# Substitutions in a nanobody against zebrafish Band 4.1-like protein 4

The target is Band 4.1-like protein 4 (epb41l4a) from Danio rerio.

Target sequence: FYCEVLLLDESKLILTTQQQGIKKSTRGSVVLDYVFSHVNLAETEYFGVRYCDRSHQTFWLDPSKTLAEHKDLIATGPPYTLYFGVKFYAEDPGKLKEEITRYQFFLQVKQDVLQGRLPCAFNISAQLAALAIQSELGDYDPYKHTAGYVSEYRFVPDQKEDLEDSIEQIHKTLLGQVPAEAENNYLAIAKTLEMYGVDLHPVFGEKQAEYFLGLTPVGVVVYKNKTQVGKYFWPRITKVYFKETQFELRVLGRDCNETSFFFDAASKTACKNLWKCCVEHHTFFRMPE

Starting nanobody, numbered sequentially along the chain: ELQLVESGGGLVQAGGSLTVSCAASGRTFSSYAMGWSRQAPGKERELVAGITEGGSTYYADTVKGRFTISRDNAKNTLYLQMNSLKPEDTAMYYCAAGDEGTYTIHPSEYDYWGQGTQVTVSG

Co-folded model of the target and the binder:
């Protein structure tokens, strides 16, 4: 057994039979514990490890299953590639107990912005990028940070010169912020963005109309043409069910009447994954504190 | 034809603990969603805890923090650990099973039921 776990700081953790005793009979929890120990996490409940199958679908490694029971992972290697990341986005990352947990959230959300998963308006992009530069470079210094220095770094998918000029101006205003403070301020802004912590799953409605179901810290959101058309909070969801390719979400209305919404996934595998992710979100965000 | 048999009920003092068990036979229950419901005299059956085939759990608000559902697929056995028991927990406790993919607060969504085991909590 040979796998690479890609971490949020772009480093790798190599896990093998020879070094860690990891075999296909090893449970996913053992792999997760190695990764969590390596990055020094105590607040592990927010995090997981992903893999991609040959069809480019992503799945979370199940801690209760053996690696051999992850059939779609095993089919991809050896070698295997795993991805460490945030599985459940805290609604307020500022309330996370440990700085190392907030740092990993910062790295994840920075990646989400860079990869376009967390869209930001121009002004918000400039503020976020300036905070990221403050964390990495420290205070603005005109002898180190010569004209155009922002262009050496990537923060957003389409980073143009006018944005880079704005980033520089904001960086100059952040003097004295230490890295942890800048990272917390980054998260305080990012948590307010519409797509923060949204796990999108493509589905089809009636007449094959295309939708996305977003699994979020507060509930399930339904999107049509990038527009929110429904929002259902976790406490009001009374049933999550799948059979074959059909996914059912049942929601309790304010009138105490329940309504079921039905969607089709592209495949049985995609449907089961949507269901599993949805159930796991519901369980996590319904837990007391 | 999944058959479910509960055991472990009995009399316990308030503040005490009790574990009830459910043995499945006829088929493995590794592919079923499982649950515990209870019914007190004169009241409707309510789902108190559920667990998916993959181990995700659900608890009614009235038992959250006090009860723990678990399953042992190797032994085809479902468990409910009940701590800090109160007199209002007195009920007949029923084991339930439903199709893979079931995750619900509604007892009516479960297909297979046991005969029940009585739990009585005295003041």
């Amino acid at each position: 057994f040979y796998c690479e776990v890609l971490l949020l700081d772009e480093s790798k953790l190599i896990l093998t039979t020879q070094q860690q005793g990891i075999k296909k009979s090893t449970r996913g929890s053992v792999v997760l514990d190695y990764v969590f120990s390596h990055v020094n996490l105590a607040e592990t409940e927010y995090f997981g490890v992903r893999y991609c199958d040959r069809s480019h679908q992503t799945f979370w490694l199940d801690p209760s299953k053996t690696l051999a029971e992850h059939k779609d992972l095993i089919a991809t290697g050896p070698p295997y590639t795993l991805y460490f990341g945030v599985k459940f986005y805290a609604e307020d990352p500022g309330k996370l107990k440990e700085e190392i947990t907030r740092y990993q959230f910062f790295l994840q959300v920075k990646q989400d912005v860079l990869q376009g998963r967390l869209p930001c308006a121009f002004n918000i992009s400039a503020q976020l990028a300036a905070l990221a530069i403050q964390s990495e470079l420290g205070d603005y210094d005109p002898y180190k940070h010569t004209a155009g220095y922002v262009s050496e770094y990537r923060f957003v998918p389409d980073q143009k010169e006018d944005l880079e000029d704005s980033i520089e101006q904001i960086h100059k205003t952040l003097l004295g912020q230490v890295p942890a403070e800048a990272e917390n301020n980054y998260l305080a802004i990012a948590k307010t963005l519409e797509m923060y912590g949204v796990d999108l799953h493509p589905v089809f409605g009636e007449k094959q109309a295309e939708y996305f179901l977003g699994l979020t810290p507060v509930g399930v959101v339904v999107y049509k043409n990038k527009t929110q058309v429904g929002k259902y909070f976790w406490p009001r969801i009374t049933k999550v069910y799948f059979k074959e390719t059909q996914f059912e979400l049942r929601v309790l209305g304010r009138d105490c009447n329940e309504t079921s919404f039905f969607f089709d996934a592209a495949s049985k595998t995609a449907c089961k994954n949507l269901w599993k992710c949805c159930v796991e979100h519901h369980t996590f965000f319904r837990m007391p504190e | 034809e999944l058959q479910l048999v509960e055991s472990g009920g009995g009399l316990v003092q308030a503040g005490g603990s009790l574990t009830v068990s459910c043995a499945a036979s006829g088929r493995t229950f590794s592919s079923y969603a499982m649950g515990w419901s209870r019914q007190a005299p004169g009241k409707e059956r309510e789902l108190v805890a559920g667990i998916t085939e993959g181990g995700s759990t659900y608890y009614a608000d009235t038992v959250k923090g006090r009860f723990t559902i678990s399953r042992d697929n190797a032994k085809n056995t479902l468990y409910l650990q009940m701590n800090s028991l109160k007199p209002e927990d007195t009920a007949m406790y029923y084991c339930a099973a439903g199709d893979e993919g079931t995750y619900t607060i509604h007892p009516s969504e479960y297909d297979y039921w046991g005969q029940g085991t009585q739990v009585t909590v005295s003041g």

All structures and effects described here are computational predictions, with no laboratory measurement behind them.

1. Changing the binder's E to T at position 53 (CDR2) and Y to M at position 103 (CDR3) is predicted to be strongly unfavorable for binding. Y103 pairs backbones with target V240, lies against V240, V279 and H282, and hydrogen-bonds to H282 and T283, whereas E53 only grazes target W275. The mutant cannot be placed reliably. Losing the aromatic ring is the likelier cause, though neither substitution is tested alone. The starting design remains the parent.

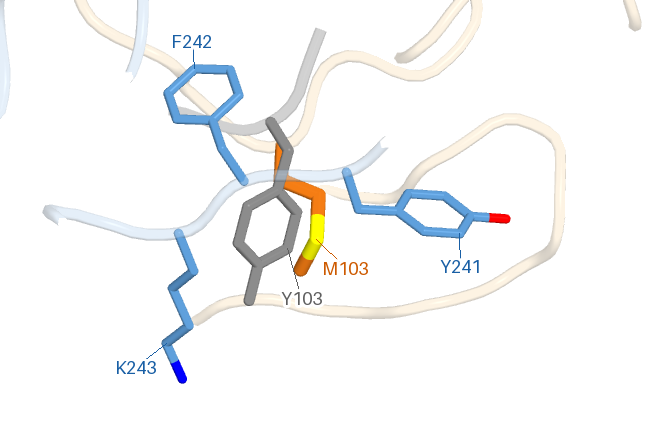
Y to M at position 103 near target Y241, F242 and K243, with the parent overlaid on the mutant pose (old side chain gray, new orange, target blue). Here and below, any dashes link polar atoms that lie close in one sampled model; the text goes by what most predictions agree on, which may be fewer bonds.

2. With E to S at position 53 and S to Y at position 56 in place, the modelled binder appears to far outbind the parent. In CDR2, position 53 still only brushes target W275, but Y56 now rests on target V279 and E280 and hydrogen-bonds to E280. Binder D99 also meets target Y241, and G101 pairs backbones with target F242. Tyrosine's reach, the removed charge or both may contribute. This mutant becomes the parent.

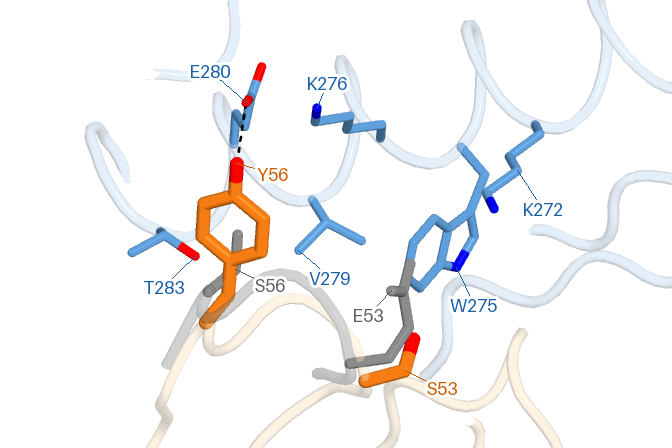
S to Y at position 56 and E to S at position 53, with target W275, V279 and E280.

3. R to F at position 27, S to D at position 31 and T to V at position 104 are flagged for a large predicted affinity loss. Positions 27 and 31, in CDR1, make no lasting contact. V104 still lies against target K239 but lacks the hydroxyl that bonded to the backbone of target T238, a plausible cost. Binder H106 also loses its hydrogen bond to target E258.

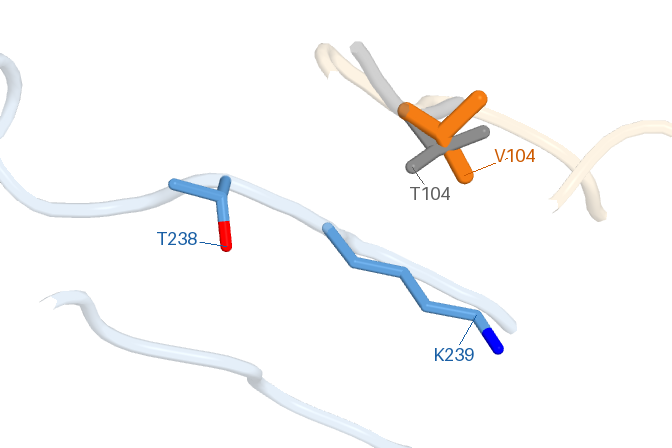
T to V at position 104, with target T238 and K239.

4. R to F at position 27 and S to D at position 31, on their own, are about neutral for predicted affinity. Both stay off the interface, which points to V104 as the source of the loss in mutant 3. The parent is retained.

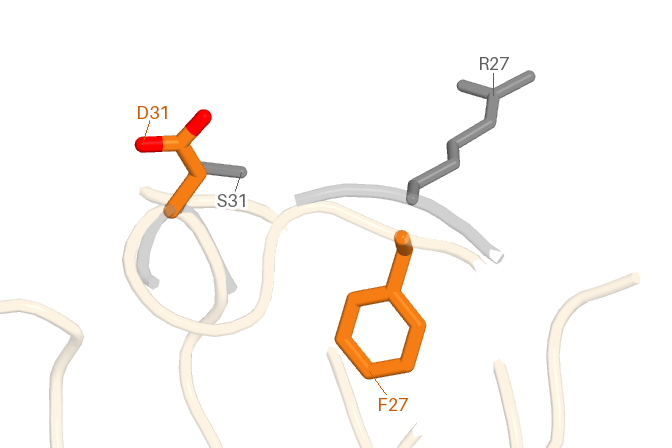
R to F at position 27 and S to D at position 31, with no target residue nearby.

5. For I to L at position 105 with E to Y at position 109, the computed binding outlook is strongly negative. L105 loses isoleucine's packing and backbone pairing with target T238. Y109 touches target K239 and R250 and hydrogen-bonds to R250, but cannot replace glutamate's salt bridges to both. Hydrogen bonds to target E258 and E280 also disappear. Either CDR3 substitution could be responsible.

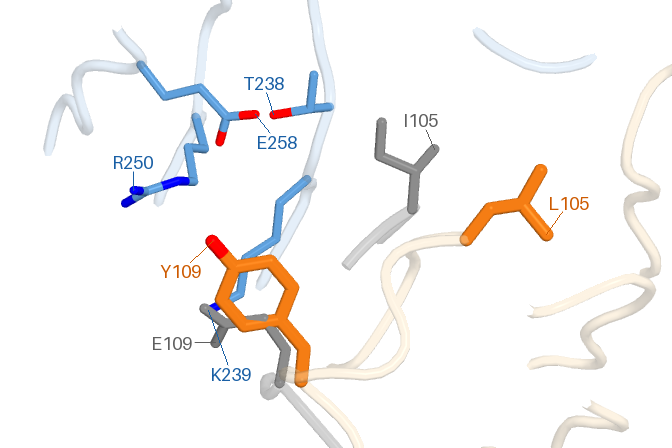
E to Y at position 109 and I to L at position 105, with target T238, K239 and R250.

6. Calculations indicate that R to F at position 27, S to Y at position 31 and S to D at position 108 (CDR3) together strongly disfavor complex formation. No dependable binding mode emerges. None of these positions steadily touches the target in the parent, so contacts do not explain the result.

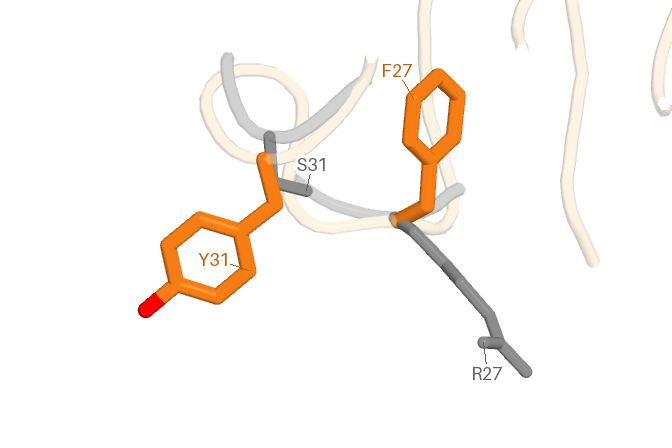
S to Y at position 31 and R to F at position 27, with no target residue nearby.

7. Combining T to V at position 52, G to L at position 101 and I to T at position 105 is predicted to be highly unfavorable for binding. In the parent, T52 leans on target W275, the G101 backbone bonds to target F242 and W275, and I105 holds target T238. The mutant's placement is uncertain. Leucine may not fit where glycine approaches so closely, but the three effects cannot be separated.

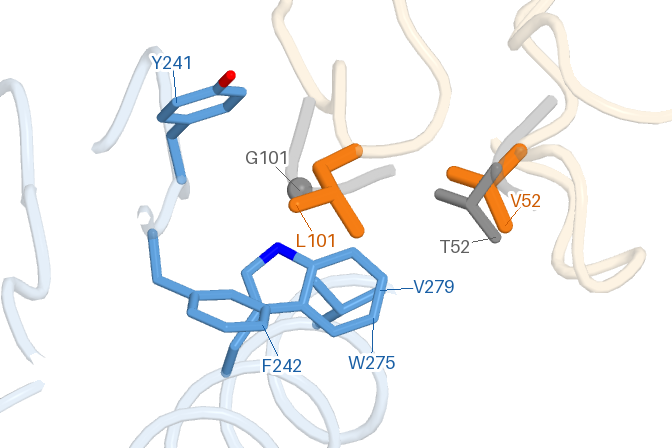
G to L at position 101 and T to V at position 52, with target F242 and W275.

8. With R to F at position 27, S to D at position 31, G to E at position 54 and S to E at position 108, the binder is expected to outbind the parent. Only E54, in CDR2, engages the target. Where glycine made no stable contact, it forms salt bridges with target K65, K272 and K276 and rests on W275. These lysines plausibly outweigh repulsion from nearby target D62. All four substitutions carry forward.

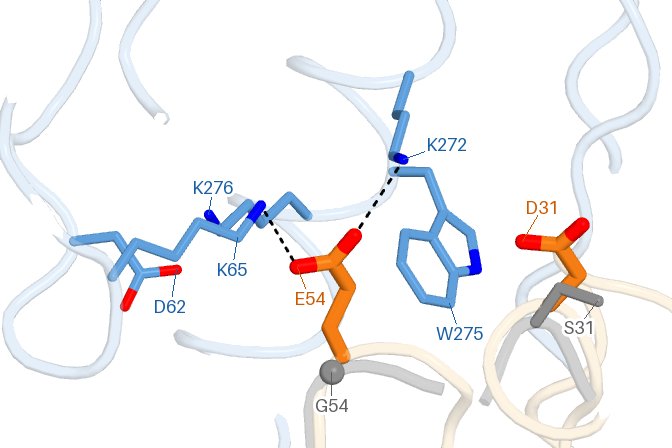
G to E at position 54 and S to D at position 31, with target D62, K65, K272, W275 and K276.

9. E to S at position 54 is flagged for a predicted affinity loss. Serine gives up the salt bridges and only skims target W275 and K276, while binder H106 stops packing against target E258. This single substitution suggests that a long, acidic side chain suits the lysine cluster.

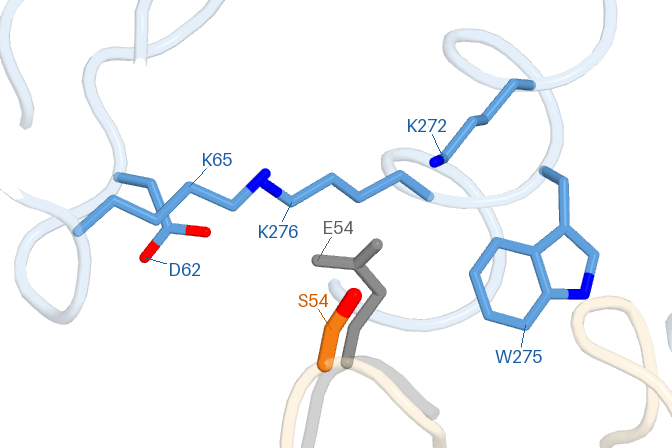
E to S at position 54, with target K65, K272 and K276.

10. G to A at position 50 with E to S at position 54 reduces predicted affinity. Position 50, in CDR2, stays clear of the target, and the salt bridges at 54 are again lost. New packing of binder Y56 on target T283 and binder E100 on target K272 apparently does not compensate.

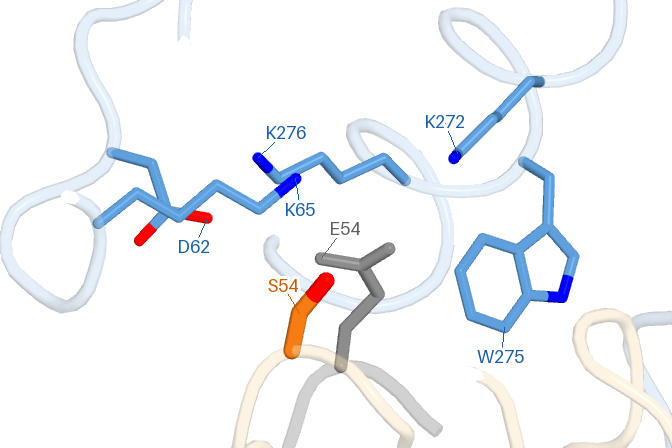
E to S at position 54, with target D62, K272 and K276.

11. For E to S at position 54 with I to V at position 105, the computed binding outlook is roughly neutral. S54 disengages, while V105, β-branched like isoleucine, keeps both interactions with target T238. Binder Y58, D61 and K64 gain contacts with target H282, R286 and E289, respectively, although G101 loses its pairing with target F242. Comparison with mutant 9 suggests that valine offsets the serine, perhaps by shifting the pose. The parent is retained.

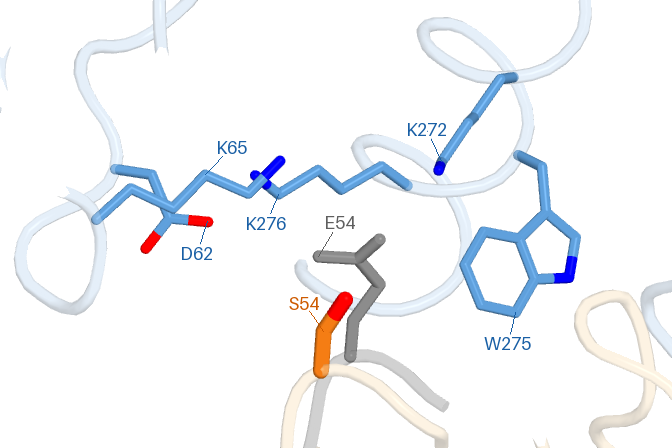
E to S at position 54, with target K65, W275 and K276.

12. Calculations indicate that E to L at position 100, Y to R at position 103 and H to R at position 106 together strongly disfavor complex formation. In the parent, E100 forms a salt bridge with target K272, Y103 sits against target V240, V279 and H282, and H106 bonds to target E258. The mutant finds no convincing pose. Lost contacts and added positive charge against a basic surface may both matter.

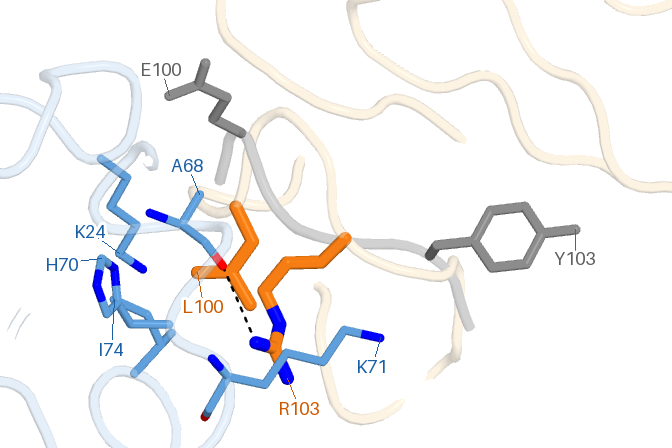
Y to R at position 103 and E to L at position 100 near target K24, H70 and K71, with the parent overlaid on the mutant pose.

13. Combining G to L at position 50, Y to G at position 56 and K to S at position 64 is predicted to be slightly favorable for binding. L50 stays off the target, and G56 surrenders tyrosine's packing and its bond to target E280. In the framework, S64 leaves target P288 but removes a positive charge near target R286. Binder E54, T57 and Y58 gain contacts with target K272, T283 and H282, respectively. Less repulsion and a closer CDR2 may offset the lost ring. This mutant becomes the parent.

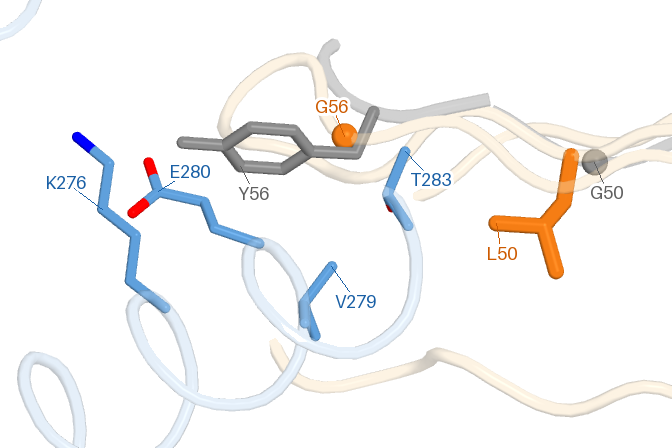
Y to G at position 56 and G to L at position 50, with target V279, E280 and T283.

14. With L to M at position 50, S to W at position 53 and G to A at position 56, the modelled binder falls far short of the parent. M50 and A56 make little or no contact. W53 lies against target K272 and W275, while binder E54 loses its hold on both, including the K272 salt bridge. The bulky indole may displace the glutamate.

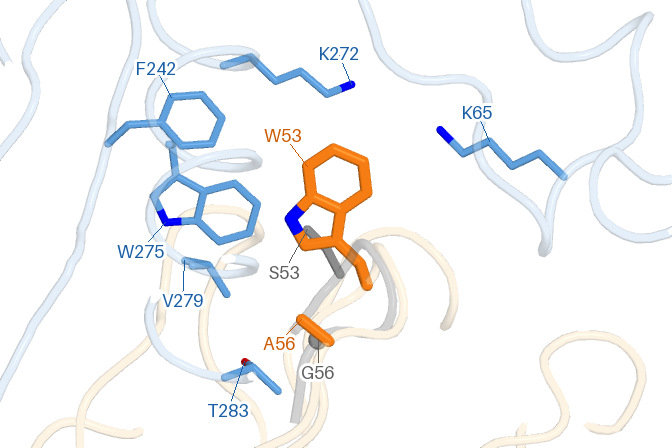
S to W at position 53 and G to A at position 56, with target K272, W275 and V279.

15. G to A at position 56 and H to W at position 106 are flagged for little change in predicted affinity. A56 only grazes target V279 and T283. W106 preserves histidine's contacts with target E258 and adds packing on target T238, while binder E109 loses packing on target K239. Alanine thus seems an unlikely main cause of the loss in mutant 14. The parent is retained.

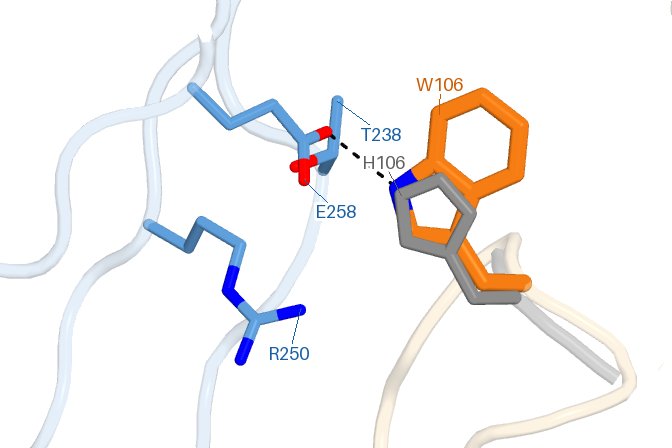
H to W at position 106, with target T238, R250 and E258.

Mutant 13 is the best design overall and is predicted to bind far better than the start. It carries F27, D31, L50, S53, E54, G56, S64 and E108.

Final sequence: ELQLVESGGGLVQAGGSLTVSCAASGFTFSDYAMGWSRQAPGKERELVALITSEGGTYYADTVSGRFTISRDNAKNTLYLQMNSLKPEDTAMYYCAAGDEGTYTIHPEEYDYWGQGTQVTVSG

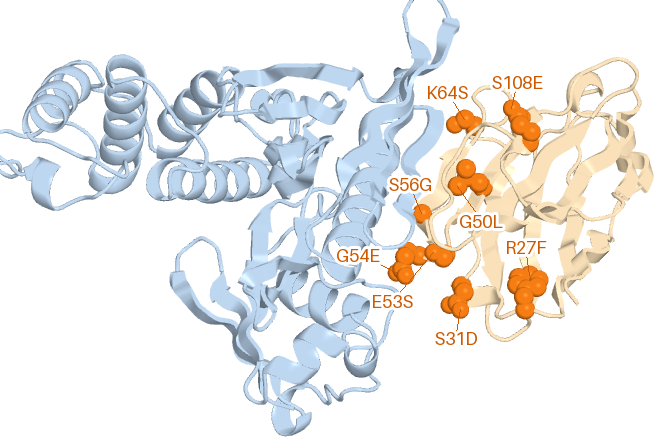
The final complex, with the target pale blue, the binder pale orange and side chains that differ from the start as orange spheres.

The predictions favor a CDR3 whose backbone pairs with the target strand from T238 to F242, with glycine at 101, tyrosine at 103, a hydroxyl at 104 and isoleucine or valine at 105. Position 106 appears to accept either histidine or tryptophan against target E258. They also favor acidic binder residues facing basic target residues: E54 at K65, K272 and K276, E100 at K272, E109 at K239 and R250, and D61 at R286. Bulk at binder positions 53 or 101, leucine at 105 and added positive charge in CDR3 appear best avoided, although most of these preferences rest on combined substitutions.